The target is D-ribose pyranase from Corynebacterium glutamicum.

Target sequence: MKKSGLLNPDLCYAIARLGHTDTWAVADCGLPIPEHVEIIDLALVFGIPTFEQVLNALKPEVVVEGAVIAEGAPERIREMVDTDVEVVTHEELKAQLAECAFVIRTGETTAYANVIFKSGVAF

Starting minibinder: HLSPEEAAERERMKRGARRLMDIFLGQVRVAKAEGRRVPAYEARERRERVQRLVEKLQDPELRAAYDRYLAEAAALLGRREADL

Predicted structure:
Amino acid sequence: MKKSGLLNPDLCYAIARLGHTDTWAVADCGLPIPEHVEIIDLALVFGIPTFEQVLNALKPEVVVEGAVIAEGAPERIREMVDTDVEVVTHEELKAQLAECAFVIRTGETTAYANVIFKSGVAF
Amino acid sequence: HLSPEEAAERERMKRGARRLMDIFLGQVRVAKAEGRRVPAYEARERRERVQRLVEKLQDPELRAAYDRYLAEAAALLGRREADL
Repeated sequence: MKKSGLLNPDLCYAIARLGHTDTWAVADCGLPIPEHVEIIDLALVFGIPTFEQVLNALKPEVVVEGAVIAEGAPERIREMVDTDVEVVTHEELKAQLAECAFVIRTGETTAYANVIFKSGVAF
Repeated sequence: HLSPEEAAERERMKRGARRLMDIFLGQVRVAKAEGRRVPAYEARERRERVQRLVEKLQDPELRAAYDRYLAEAAALLGRREADL
């Protein structure tokens, strides 16, 4: 049994495979995700887990060097992202999902609570 | 006869389909090394998703990759291909 940190084995596997400049996303429960893109579905019910809960669990485990959010994202979503943020249209954000290594689906119901991260390096 | 946009979309879907197969095989190898079982429904869901992409794309090289994937997944899981 792990002492702490991420328990979901598919999530652990996905983040361990991230290379420099790979992109990946944390998404609300309704975001359409292209069929060819790996989905890590954490949604239990509407609202659980929240976007914030998922980000807080991820922060100790990943290195990021940039992020993309959509116009219309609540200010609190921007405040949770601890890296340089590029704001794009929601349609542009959805188009960029096609290149993501994976998308983490949360139970979050807030519209536009979606972030694409660019993987950095720890060294 | 495809537009540049349509051709790019097809290539992304082909890469994605191959990645989905590679990811699952890697997940199975890790699960085996850790003594965890891979539930039959997880293997079936993956196969069905990749199969839909293979059928949609009608690409012979992708179909050949899918056939190899079925054999390798079956071997790793100790199951018949028909049971994936």

All structures and binding outcomes here were predicted computationally rather than measured.

## Trial 1: position 23

Swapping I to T at position 23, in helix 1, was predicted to be advantageous and gave the new parent. The isoleucine had rested against target E38, whereas threonine lay against target Y13. A smaller, more polar side chain may be a better neighbour for that carboxylate.

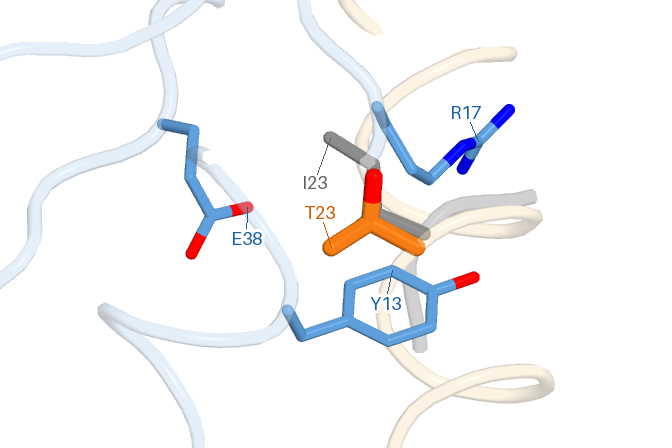
I to T at position 23, with the old side chain gray, the new one orange, and target Y13, R17 and E38 blue. Each close-up shows one of several predicted models, with close polar atoms joined by dashes; some don't hold up in repeat predictions, and the text doesn't count them.

## Trial 2: position 26

With G to V at position 26, predicted affinity fell sharply. This helix 1 glycine had only grazed target Y13, and with valine the binder could not be placed reliably. There may be no room for a branched side chain here.

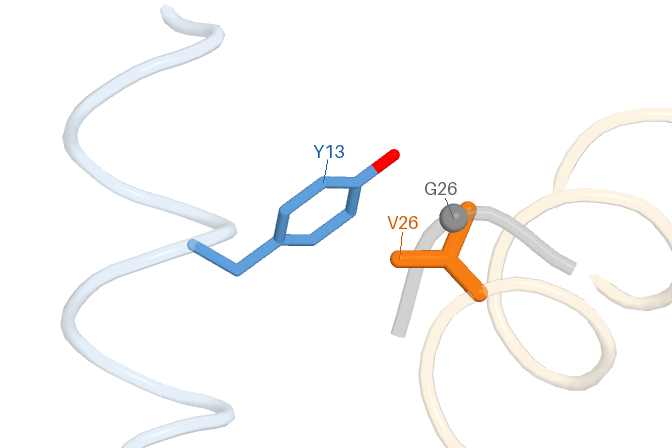
G to V at position 26, beside target Y13.

## Trial 3: position 19

R to K at position 19, in helix 1, was predicted to be tolerated, but brought no gain and was not kept. Arginine had leaned on target A101, while lysine only brushed C100 and A101, suggesting that the closer contact contributed little.

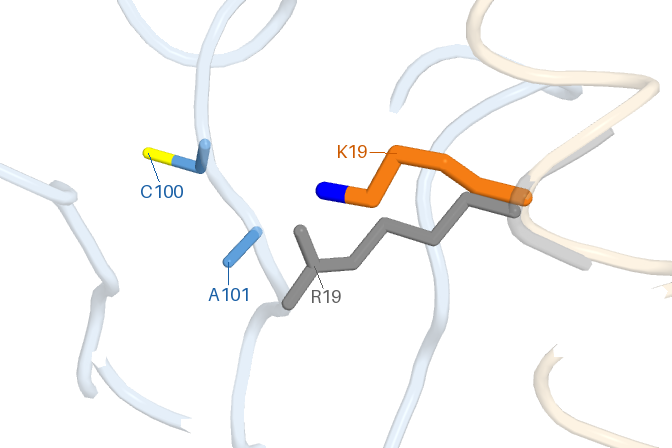
R to K at position 19, with target C100 and A101.

## Trial 4: position 27

The swap of Q to E at position 27 was predicted to be severely damaging. From helix 1, glutamine had hydrogen-bonded to target D10 and touched Y13; the variant had no dependable binding mode. Glutamate lacks the amide's hydrogen-bond donor, and its charge probably repelled D10.

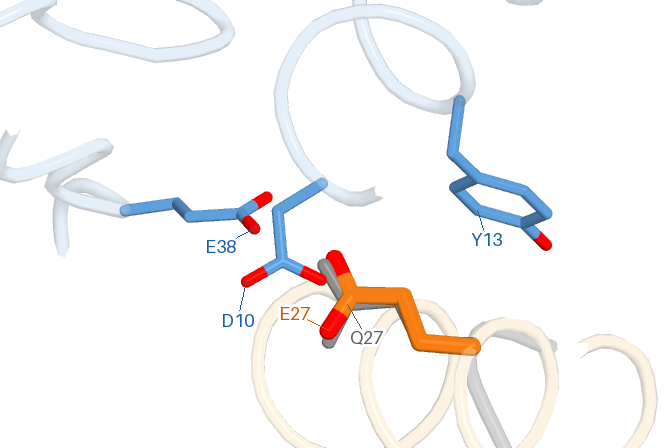
Q to E at position 27, with target D10, Y13 and E38.

## Trial 5: position 42

Changing E to K at position 42 raised predicted affinity, and the swap was carried forward. The helix 2 glutamate had made no lasting target contact, but lysine formed a salt bridge with target D10. Reversing the charge likely turned a repulsion into an attraction.

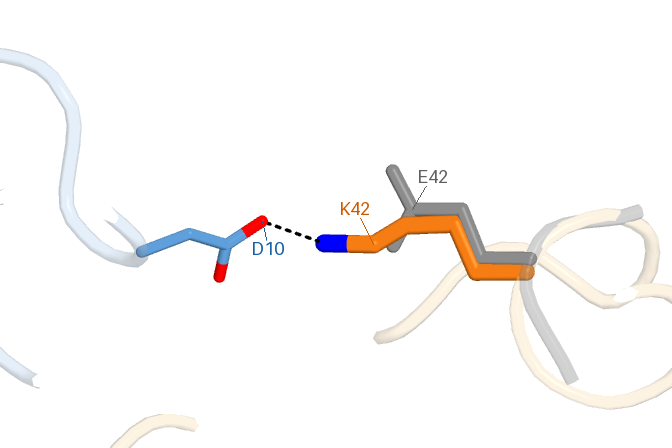
E to K at position 42, with target D10.

## Trial 6: position 20

L to H at position 20 sent predicted affinity steeply down. This helix 1 leucine had sat against target H36 and E38. Histidine retained both contacts and added hydrogen bonds to E38 and the backbone of E35 and H36, but binder R49 lost its bond to the target V37 backbone. The new bonds may not have repaid the cost of burying a polar ring.

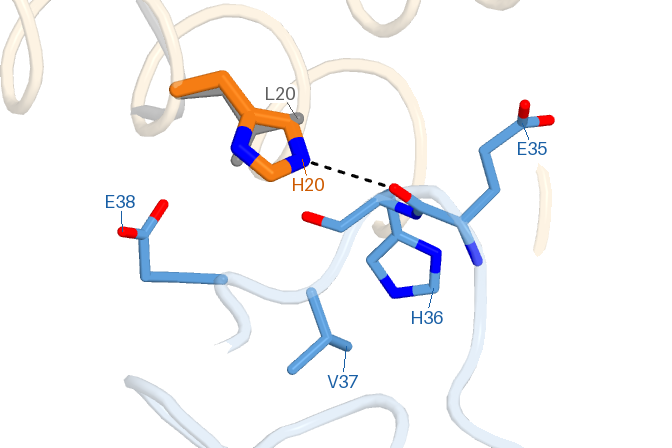
L to H at position 20, with target E35, H36, V37 and E38.

## Trial 7: position 49

After R to K at position 49, predicted affinity was about level, so the parent stayed. The helix 2 arginine had contacted target E35 and hydrogen-bonded to the backbone of E35 and V37. Lysine preserved only the V37 bond, which may be the more useful one.

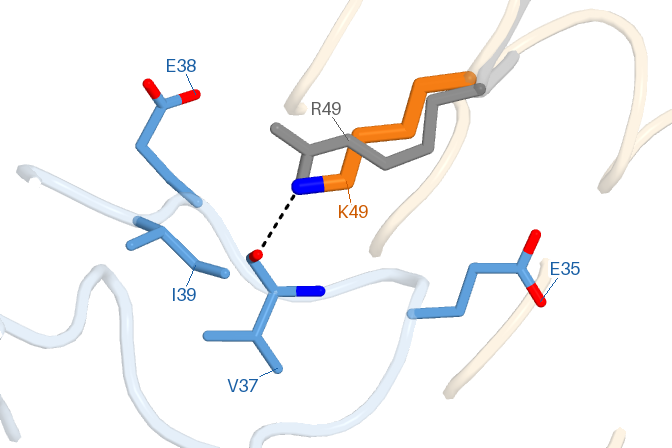
R to K at position 49, with target E35, V37, E38 and I39.

## Trial 8: position 23

T to R at position 23 was predicted to be damaging. Arginine traded threonine's contact with target Y13 for one with A14, and binder R49 lost its bond to the target E35 backbone. Since threonine also outperformed isoleucine, this site seems to prefer something compact.

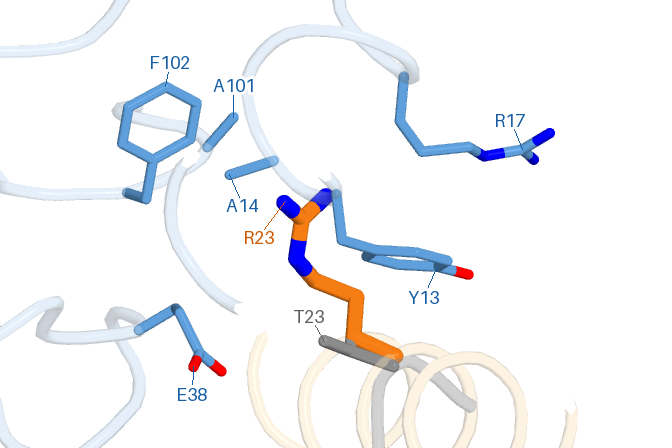
T to R at position 23, with target residues including Y13, A14 and E38.

## Trial 9: position 27

With Q to W at position 27, predicted affinity dropped substantially. Glutamine's only steady partner in this parent was target Y13, while tryptophan touched and hydrogen-bonded to both D10 and Y13. However, binder R36 left target P9, and binder R49 lost its bond to target V37. The bulky ring may have shifted the binder.

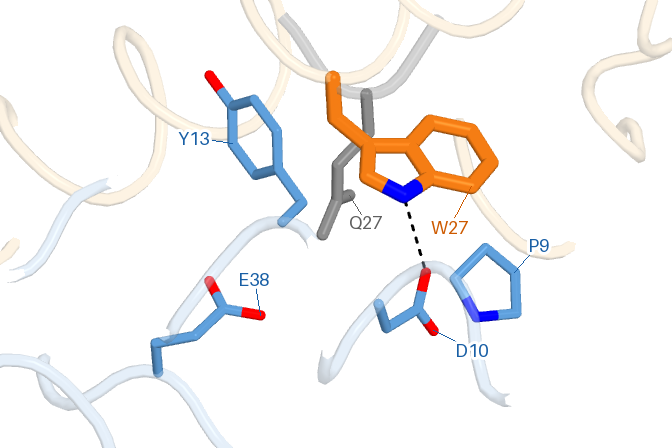
Q to W at position 27, with target P9, D10, Y13 and E38.

## Trial 10: position 13

Swapping M to E at position 13, in helix 1, lowered predicted affinity. Both side chains lay against target H36, but packing on target P9 and E35 was reduced elsewhere. A carboxylate may cover the histidine ring less favorably than nonpolar methionine does.

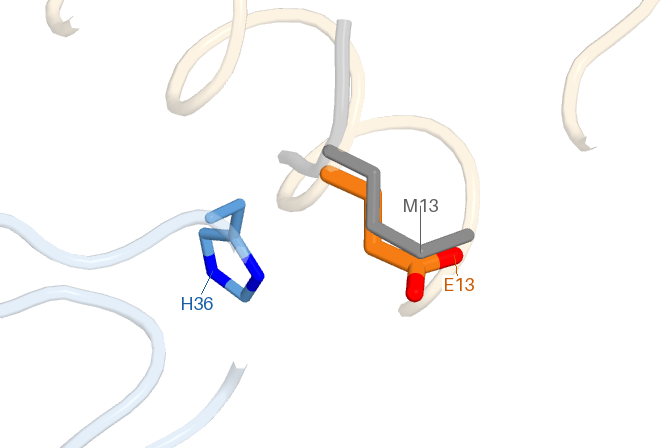
M to E at position 13, beside target H36.

## Trial 11: position 16

G to Q at position 16 was predicted to be highly damaging. The helix 1 glycine had been in marginal contact with target H36, and no convincing complex emerged with glutamine. The added side chain probably obstructed the helix's close approach.

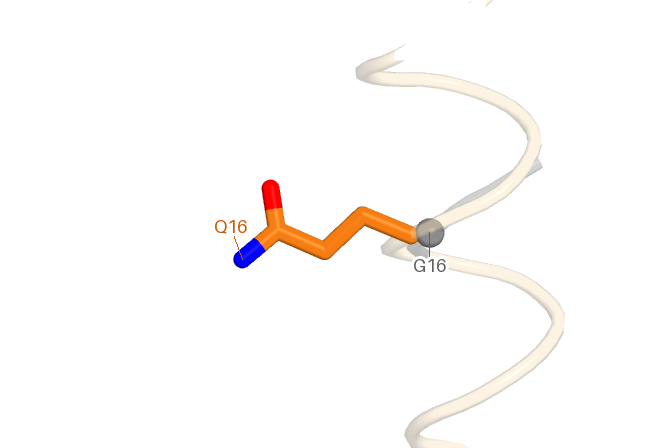
G to Q at position 16, with the old binder laid onto the new pose and no target residue near enough to draw.

## Trial 12: position 27

Q to R at position 27 made predicted affinity fall. Arginine kept the contact with target Y13 and added salt bridges to D10 and E38, yet binder R36 and R49 lost their respective contacts with target P9 and E35. Complementary charge may explain why it cost less than glutamate or tryptophan, though glutamine apparently fitted best.

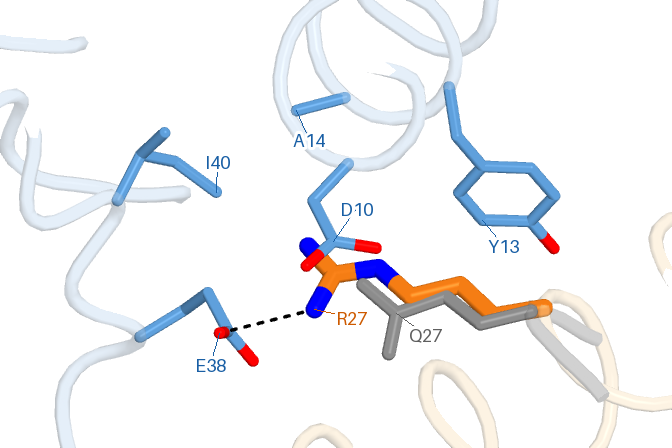
Q to R at position 27, with target residues including D10, Y13 and E38.

## Trial 13: position 26

For G to F at position 26, the fall in predicted affinity was large. Where glycine had skimmed target Y13, phenylalanine left the binder without a credible placement. As with valine, crowding is the likely cause.

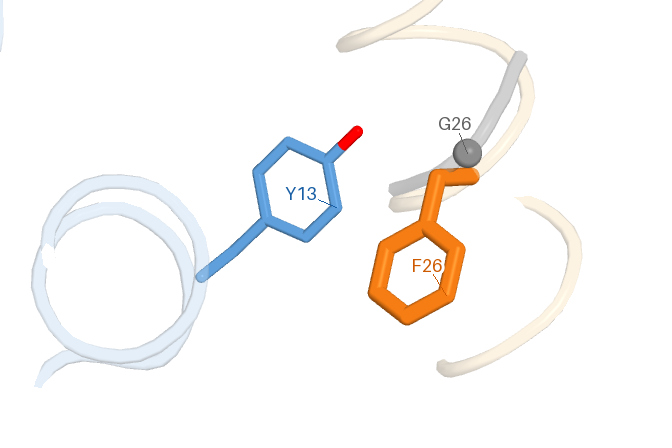
G to F at position 26, beside target Y13.

## Trial 14: position 56

K to R at position 56 was predicted to be neutral, and the parent was retained. Both residues only just reached target E35 from helix 2, consistent with a peripheral site where either positive side chain serves.

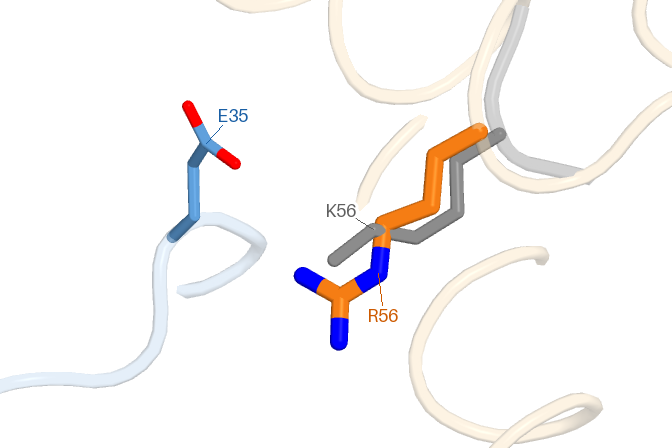
K to R at position 56, with target E35.

## Trial 15: position 12

With R to S at position 12, predicted affinity rose, and the variant became the parent. The helix 1 arginine had lain against target A98 and E99, forming a salt bridge with the latter. Serine instead hydrogen-bonded to target H36, E99 and the A98 backbone. These short-range bonds may be worth more than a salt bridge from a long, flexible side chain.

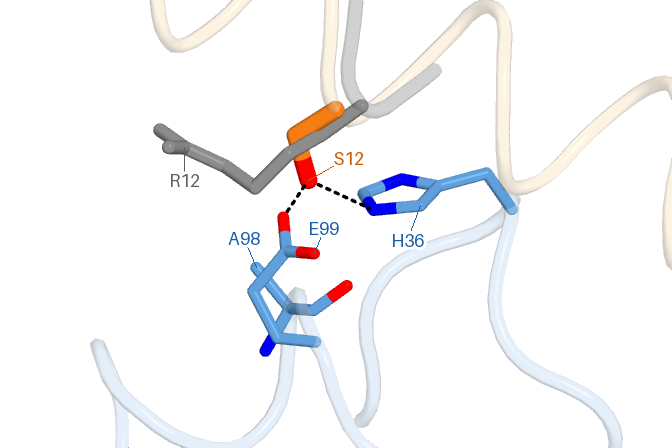
R to S at position 12, with target H36, A98 and E99.

## Trial 16: position 52

R to P at position 52 was predicted to be very damaging. Arginine had formed a salt bridge with target E35, whereas proline made no stable target contact. Proline also lacks the backbone NH that a helix relies on, so it may have distorted helix 2.

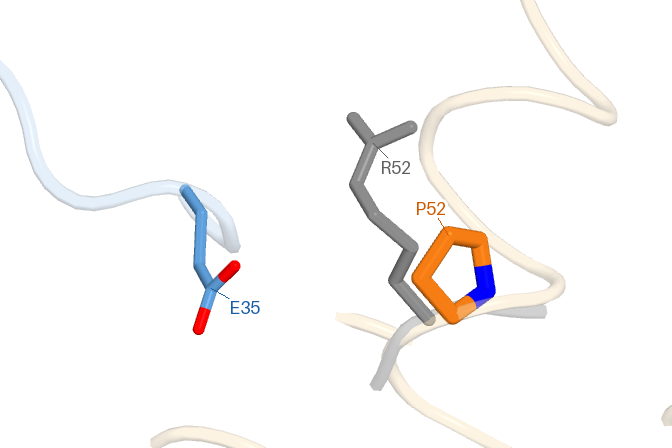
R to P at position 52, with target E35.

## The best design and what the target wants

The best design combined I to T at position 23, E to K at position 42 and R to S at position 12. Its predicted affinity was far above that of the start, with moderate confidence in the modelled interface.

Final sequence: HLSPEEAAERESMKRGARRLMDTFLGQVRVAKAEGRRVPAYKARERRERVQRLVEKLQDPELRAAYDRYLAEAAALLGRREADL

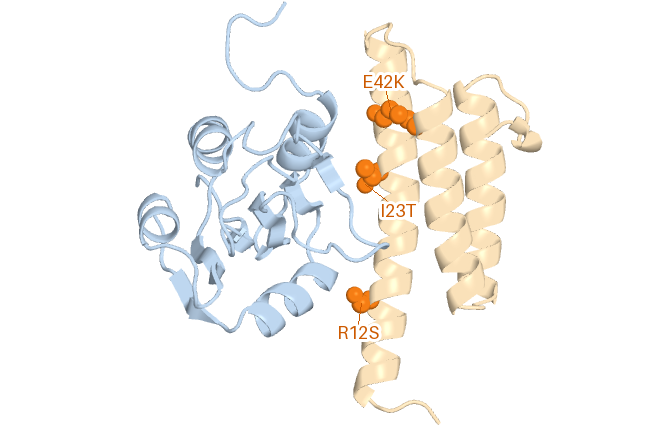
The final complex, with the target pale blue, the binder pale orange and the side chains that differ from the start as orange spheres.

The predictions favor positive binder side chains facing the target's acidic ones: K42 with target D10, R46 with E38, R52 with E35 and R15 with E99, although positions 15 and 46 were never varied. At binder position 49, either arginine or lysine can supply the hydrogen bond to the target V37 backbone.

Along helix 1, they favor fit over extra polar contacts. That means small polar residues at positions 12 and 23, nonpolar M13 and L20 against target H36, and neutral Q27 joining T23 and the untested V30 around target Y13. They argue against replacing the glycines at 16 and 26 with larger residues, putting charge or bulk at 27, exchanging M13 or L20 for polar residues, and introducing proline into helix 2 at position 52.